# Fitting an antibody to a helix-turn-helix domain

A glutamine on one of the target's helices reaches for the backbone of an antibody loop. The target is a Caulobacteraceae transcriptional regulator with an XRE-family helix-turn-helix domain, and the binder is an antibody Fv. Every structure and outcome here is a computer prediction, not an experimental measurement.

Target: MGKTIYTGAQSVVAQCLIEARRKSGLTQVQVAALIDRPQSVISMIETGQRQVTVLEFVALMRAMGRDAAEAFATVADKIPENLEV

Starting Fv: VH: QVQLVQSGGEVKKPGASVKVSCKASGYTSDYYRISWVRQAPGQGLEWMGWILPGFSTKKYAQKVQGRVSMTIDTHTSTANMELRSLRSDDTAVYYCAKTSFDYDEEGFYSVKNVWGQGTTVTVSS VL: DVVMTQSPLSLPVTLGQPASISCRSSQSLLYSDDEHLLSWFQQRPGQSPRRLIYKASNRDSGVPDRFSGSGSGTDFTLKISRVEAEDVGVYYCMQTLTLTFTFGGGTKVEIK

Predicted complex (target, then binder):
């Protein structure tokens, strides 16, 4: 089942990642280089075209100089009540 | 009105280490990068590395990789750069620079760049 | 590392006249759309560097409007429309596209 029901939750994750990147002063190219991935992976995650794994979220937040646990707390707090996975 | 005040000049022998500190005064954003740049006498600027606060993500110039350590103490607003195994060609003025990143709810972005006064490090036998 | 080449090395100018400084990179500095990750710095004699321009053409706050940056791809220019005595110093370009930043070699501006 390719869940097309991702409507709010993945958008929250993407927005948290975009905000963290902008506040770090890093471009998508620079973040990609820090985690040794193609820039297109960062772009697809930020536009919601690709989901992010837990390990990817940790790697991305660390690349941006952020505490991953605090970042997860922010995401979890913003996730819609009617979450479907 | 952010100012960066660096530690005083030092004279070192080859093989020693030096630590240069850079303290920010005034209130600043929590979102910034500290860069270290040096300038040998009569020469141009040479980037040494940058570091982010928090998790302390950093990159060093290849020429100093393995000999340099950079840290930020966010509690005291102080960045430190340590250069080990000093050589005579490490004689230079060492600058810290702070680049601050702000954006508003509309996504507009402003960037501010401030430099310390420089710290002279002389390496001589 | 991205190599940044500046010309000229020395630029004597007459007060009130324009000055133009060239910076060339070993690879394109284009990041997205029309954004190029190139900055210009001024270092007056005996002083710390000061950033003038970021993203090729954006002036920092407090920088006089006689300074302007332009260019694209690998070729960039800093212009001073009318040189003043306080503009004496060395000017550096720097790329921030890659994780390891690099400066150009500098251009010394002096009054003749």
């Amino acid at each position: 089942m390719g869940k097309t029901i991702y409507t709010g939750a993945q958008s929250v994750v993407a927005q948290c990642l975009i905000e963290a990147r902008r506040k770090s002063g890093l471009t998508q190219v620079q973040v990609a280089a820090l985690i040794d991935r193609p820039q297109s992976v960062i772009s697809m995650i930020e536009t919601g075209q690709r989901q992010v794994t837990v390990l990817e979220f940790v790697a991305l937040m660390r690349a941006m100089g952020r505490d991953a646990a605090e970042a997860f707390a922010t995401v979890a707090d913003k996730i819609p009540e009617n979450l479907e996975v | 009105q952010v100012q960066l005040v660096q530690s005083g000049g030092e004279v070192k022998k080859p093989g020693a280490s030096v630590k240069v500190s850079c303290k920010a005064s005034g209130y600043t954003s929590d979102y910034y990068r500290i860069s270290w740049v040096r300038q040998a006498p009569g020469q141009g600027l040479e980037w040494m590395g940058w570091i982010l606060p928090g998790f302390s993500t950093k990159k060093y110039a290849q020429k100093v990789q393995g000999r340099v350590s950079m840290t930020i103490d966010t509690h005291t607003s102080t960045a430190n750069m340590e250069l080990r195994s000093l050589r005579s060609d490490d004689t230079a003025v060492y600058y810290c620079a702070k680049t601050s990143f702000d954006y508003d709810e509309e996504g507009f972005y402003s960037v501010k760049n401030v430099w310390g006064q420089g710290t002279t490090v002389t390496v001589s036998s | 590392d991205v190599v940044m080449t500046q010309s000229p090395l020395s630029l004597p100018v007459t007060l009130g006249q324009p000055a133009s400084i060239s910076c060339r990179s070993s690879q394109s500095l284009l990041y997205s759309d029309d954004e190029h990750l190139l900055s210009w710095f001024q270092q007056r004699p005996g002083q710390s560097p000061r950033r003038l321009i970021y993203k090729a053409s954006n002036r920092d706050s407090g920088v006089p409007d006689r300074f302007s940056g332009s260019g694209s791809g690998t070729d960039f220019t800093l212009k001073i429309s009318r040189v003043e005595a306080e503009d004496v110093g060395v000017y550096y370009c720097m790329q921030t596209l890659t994780l390891t930043f690099t400066f150009g070699g500098g251009t010394k501006v002096e009054i003749k």

Numbering runs sequentially along each chain. Antibody residues are marked heavy-chain or light-chain, and unmarked residues are the target's. Each design modifies the best design so far and is compared with it.

## Design 1

What do heavy-chain R33K, F101I and Y103H do together? Respectively, the old residues graze G25, pack against S24 and G25, and contact R22 and K23 while hydrogen-bonding to E19.

Result: The predicted effect is strongly negative. No reliable placement emerges, and the three mutations cannot be judged separately.

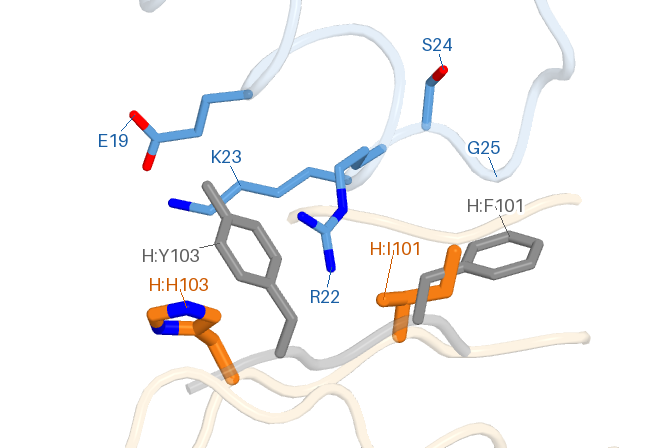
Heavy-chain F101I and Y103H near target E19 and R22–G25, with old side chains gray, new ones orange and target residues blue. Throughout, dashed lines are the polar contacts of just the one model drawn; the text counts only contacts that most of the models share.

## Design 2

How do heavy-chain D102Y, Y103F and Y109L fare? In CDR-H3, D102 has no lasting contact, Y103 meets E19, R22 and K23, and Y109 lies against R22, hydrogen-bonding to its backbone.

Result: The set is predicted to be very harmful. The complex is too uncertain to show why.

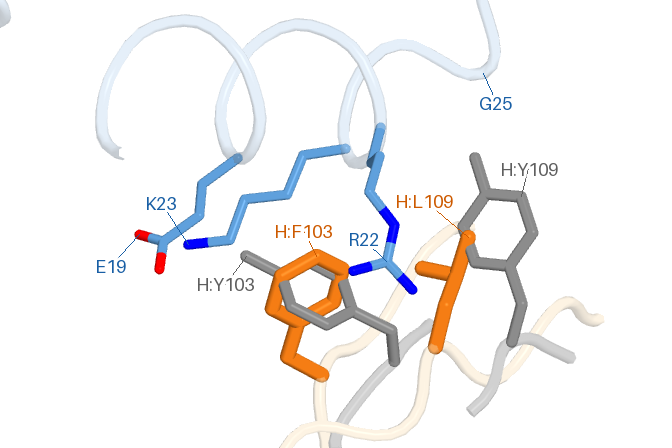
Heavy-chain Y103F and Y109L near target E19, R22 and K23.

## Design 3

What follows from heavy-chain Y31Q? This CDR-H1 tyrosine rests against K23 and R66.

Result: The predicted effect is negative. Glutamine still touches K23 and hydrogen-bonds to R66, but despite some added packing elsewhere, heavy-chain F55 loses its backbone bond to G65. A broad ring probably suits these long side chains better.

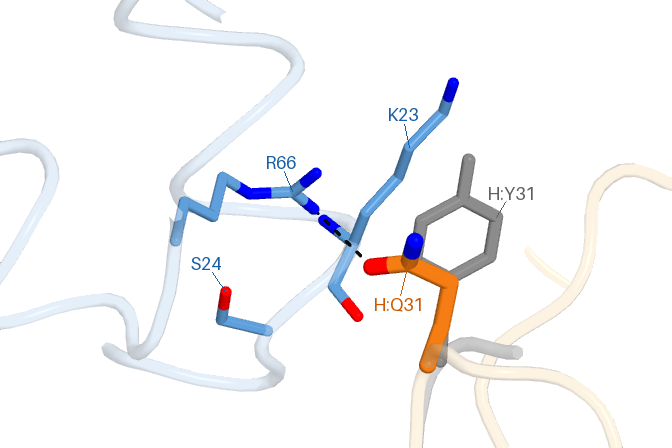
Heavy-chain Y31Q near target K23 and R66.

## Design 4

What does heavy-chain R33L do? The CDR-H1 arginine only brushes G25.

Result: Leucine is predicted to be very harmful. No dependable complex forms in the model, which so slight a contact does not explain.

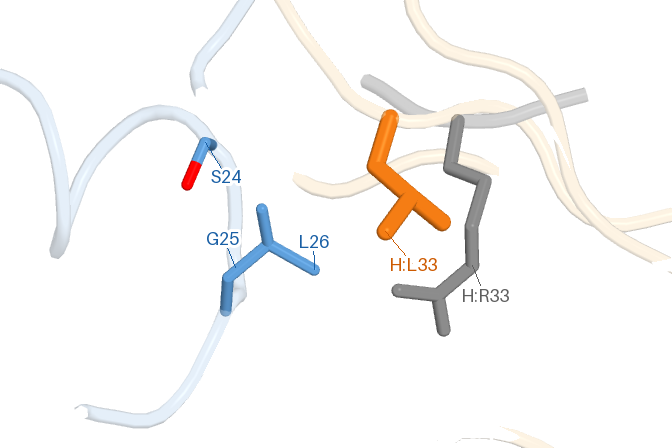
Heavy-chain R33L near target S24, G25 and L26.

## Design 5

How does heavy-chain R33Y compare? It puts a ring where arginine skims G25.

Result: The predicted effect is strongly negative, and the antibody's position is unresolved. Bulk apparently cannot replace arginine's charge or shape.

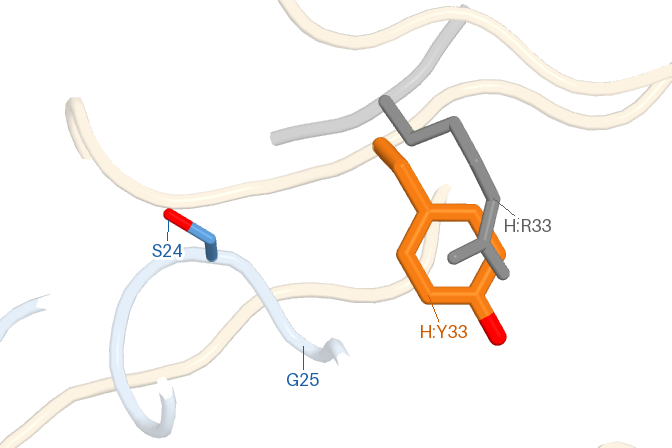
Heavy-chain R33Y near target S24 and G25.

## Design 6

What comes of heavy-chain S56G? This CDR-H2 serine makes no lasting target contact.

Result: The mutation is predicted to be helpful and is carried forward. Glycine makes no steady contact either. Its backbone freedom may ease the turn between heavy-chain F55 and T57, which both touch the target.

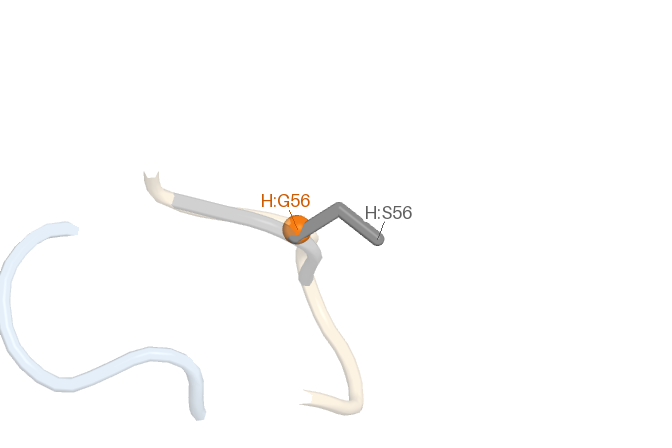
Heavy-chain S56G, with no target residue close enough to draw.

## Design 7

What happens when heavy-chain R33D reverses the charge? Arginine now lightly touches S24 and G25.

Result: A large negative effect is predicted. Aspartate has no steady contact, heavy-chain W50 loses L26, and heavy-chain F101 loses K23 and S24. The arginine may hold these neighbours in place.

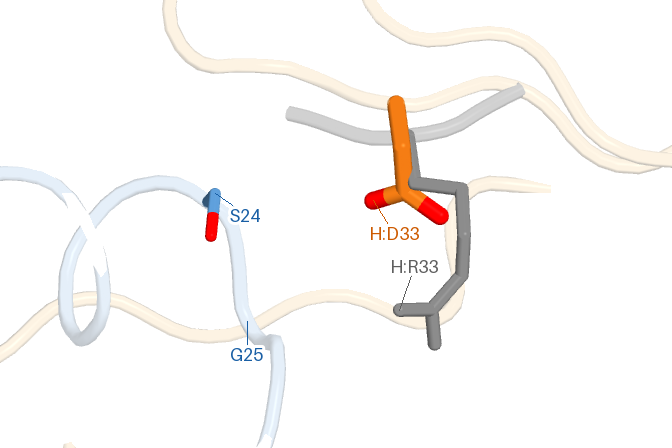
Heavy-chain R33D near target S24 and G25.

## Design 8

What about heavy-chain Y109L and N113F with light-chain E35I? Only the tyrosine steadily touches the target, through packing and a hydrogen bond at R22.

Result: Together they are predicted to be very harmful. None of the new residues holds a contact. The cost could lie at R22 or within the antibody's own loops.

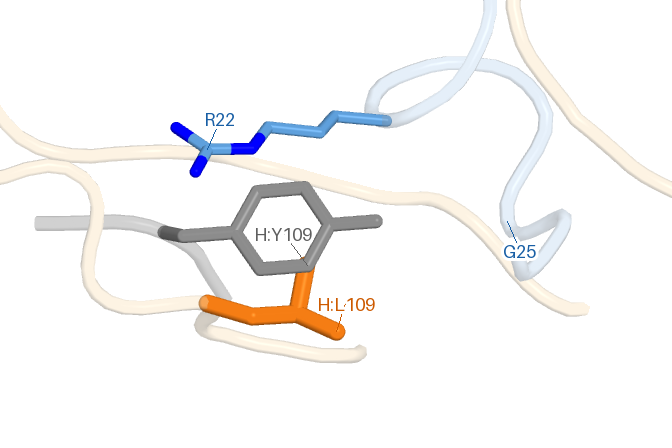
Heavy-chain Y109L near target R22 and G25.

## Design 9

What does heavy-chain Y103D offer? At this stage the tyrosine packs only against K23.

Result: The predicted effect is negative. Aspartate forms a salt bridge with K23 and heavy-chain T57 gains a bond to the A63 backbone, but heavy-chain Y109 loses its bond to R22. An exposed charge pair may be worth less than a ring's packing.

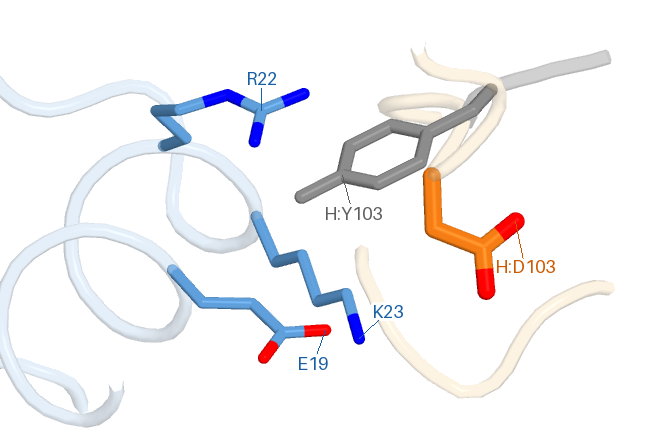
Heavy-chain Y103D near target E19, R22 and K23.

## Design 10

How do heavy-chain L52W and G54H combine with light-chain Y31L? The leucine covers M64 and G65, the glycine grazes G65, and the tyrosine lies against T27.

Result: This combination is predicted to be very harmful. Its placement is unreliable. Crowding near G65 is plausible, but no mutation is isolated.

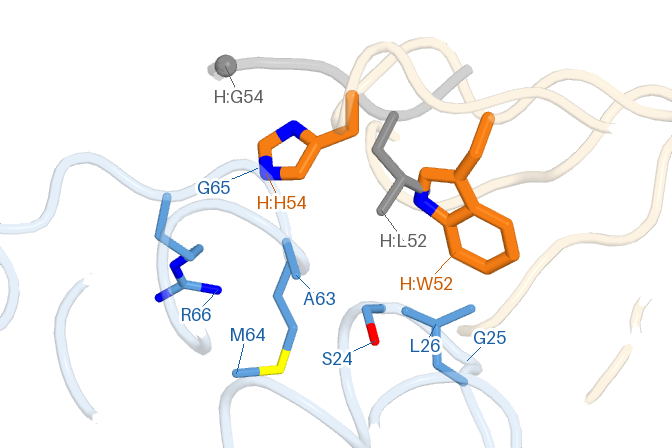
Heavy-chain L52W and G54H near target M64, G65 and R66.

## Design 11

What do heavy-chain Y103F and Y109L do with light-chain L97F? The tyrosines contact K23 and R22 respectively, while the CDR-L3 leucine just reaches Q30.

Result: The predicted effect is positive, and all three are kept. Heavy-chain F103 packs against R22 and K23, heavy-chain L109 has no steady contact, and the light-chain F97 backbone hydrogen-bonds to Q30. Credit cannot be divided, but the heavy-chain pair also appears in Design 2, so its effect evidently depends on context.

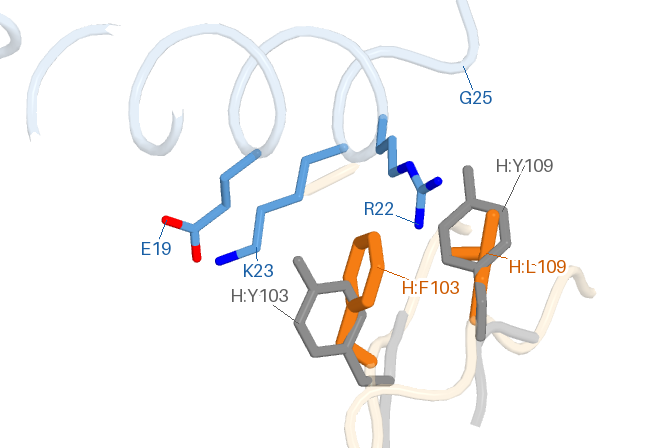
Heavy-chain Y103F and Y109L near target E19, R22 and K23.

## Design 12

What follows from heavy-chain Y31I with light-chain Y31K and L99H? The heavy-chain tyrosine meets K23 and R66. The light-chain tyrosine covers T27 and V29 and bonds to the Q28 backbone, while the leucine meets Q30, A33 and L34.

Result: The predicted effect is strongly negative. No trustworthy arrangement emerges, perhaps because three packing sites change at once.

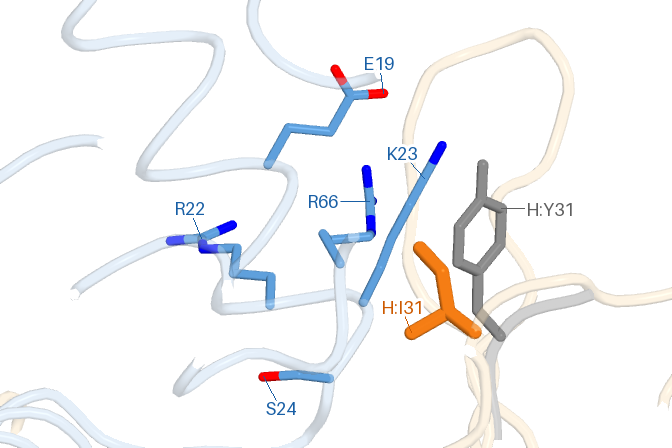
Heavy-chain Y31I, laid onto the earlier design's pose, near target K23 and R66.

## Design 13

What does light-chain F101H do? This CDR-L3 phenylalanine only skims Q30.

Result: Histidine is predicted to be very harmful. It makes no lasting contact, and light-chain L99 loses A33. The nonpolar ring may brace the loop.

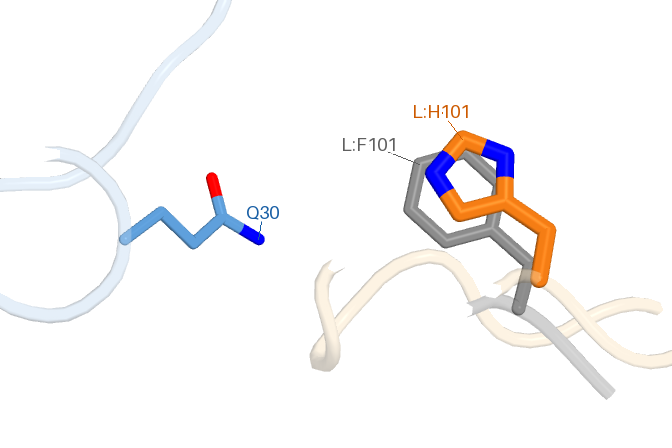
Light-chain F101H near target Q30.

## Design 14

How does heavy-chain Y31L fare with light-chain Y31K and L99K? The old residues cover K23 and R66, T27 through V29, and Q30, A33 and L34, respectively.

Result: A strongly negative effect is predicted, with no credible complex. Lysine may be ill suited to nonpolar A33 and L34, although the causes cannot be separated.

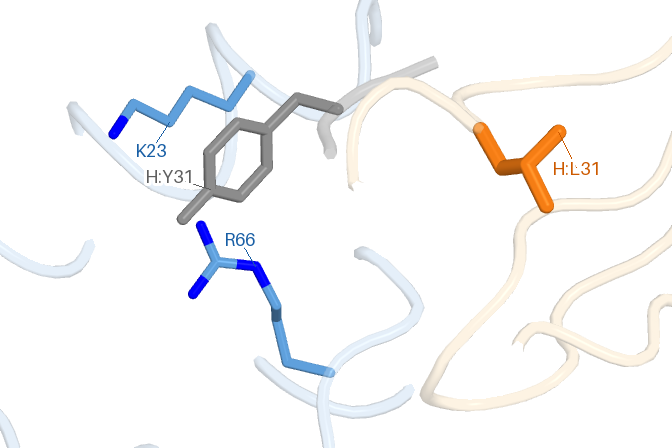
Heavy-chain Y31L, laid onto the earlier design's pose, near target K23 and R66.

## Design 15

What does light-chain Y31L do alone? The CDR-L1 tyrosine packs against T27 and V29 and hydrogen-bonds to the Q28 backbone.

Result: The mutation is predicted to be harmful. Leucine retains only T27, probably because it lacks tyrosine's reach and hydroxyl.

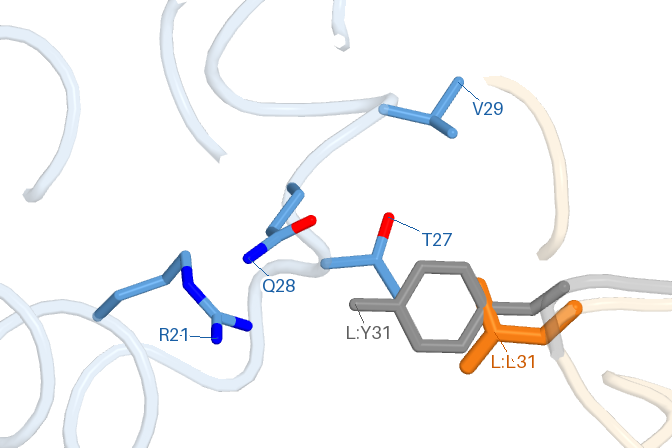
Light-chain Y31L near target T27, Q28 and V29.

## Design 16

What happens with heavy-chain F101K? The CDR-H3 ring lies across K23, S24 and G25.

Result: The predicted effect is strongly negative. Lysine keeps no steady contact. It lacks a flat face and may be repelled by nearby R22 and K23.

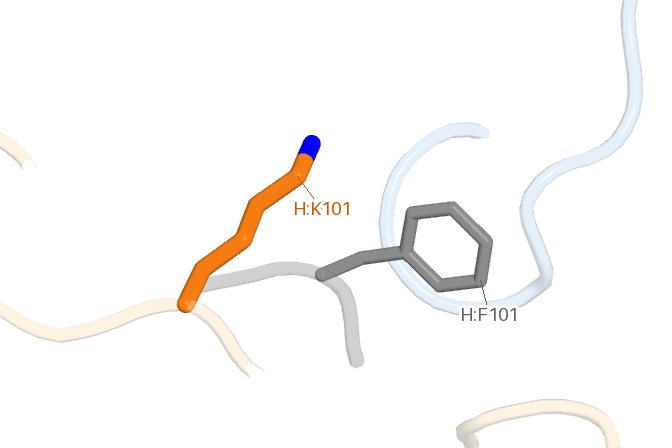
Heavy-chain F101K, with the old binder laid onto the new pose and no target residue close enough to draw.

## What this target wants

Design 11 is the best overall, carrying heavy-chain S56G, Y103F and Y109L and light-chain L97F. It is predicted to be far better than the start, with moderate confidence in its interface.

Final Fv: VH: QVQLVQSGGEVKKPGASVKVSCKASGYTSDYYRISWVRQAPGQGLEWMGWILPGFGTKKYAQKVQGRVSMTIDTHTSTANMELRSLRSDDTAVYYCAKTSFDFDEEGFLSVKNVWGQGTTVTVSS VL: DVVMTQSPLSLPVTLGQPASISCRSSQSLLYSDDEHLLSWFQQRPGQSPRRLIYKASNRDSGVPDRFSGSGSGTDFTLKISRVEAEDVGVYYCMQTFTLTFTFGGGTKVEIK

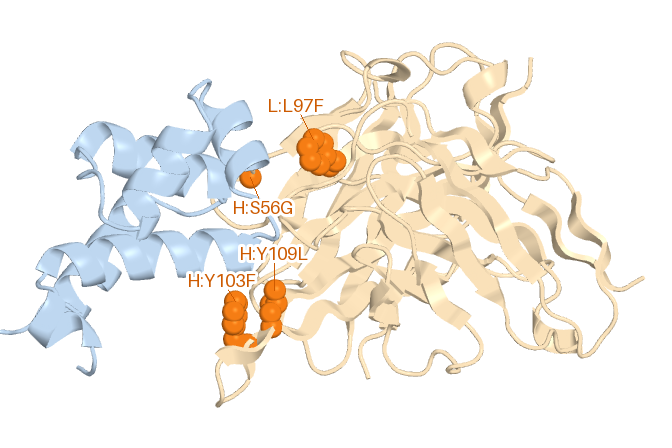
The final complex, with the target pale blue, the binder pale orange and the changed side chains as orange spheres.

The predictions favor aromatic rings at heavy-chain 31, 101 and 103, spread over R22–G25 and R66. In the modelled complex, heavy-chain W50 covers L26, while heavy-chain L52, F55 and T57 grip R62–G65 through packing and hydrogen bonds to the target's backbone, with glycine preferred at heavy-chain 56.

Light-chain 31 favors tyrosine against T27–V29. The backbone of light-chain 96–98 hydrogen-bonds to Q30, and nonpolar light-chain L99 covers A33 and L34.

The predictions argue against trading the contact rings for polar or charged side chains, even when a hydrogen bond or salt bridge results. They also favor keeping heavy-chain R33 and light-chain F101, which make little target contact but may support the residues that make more.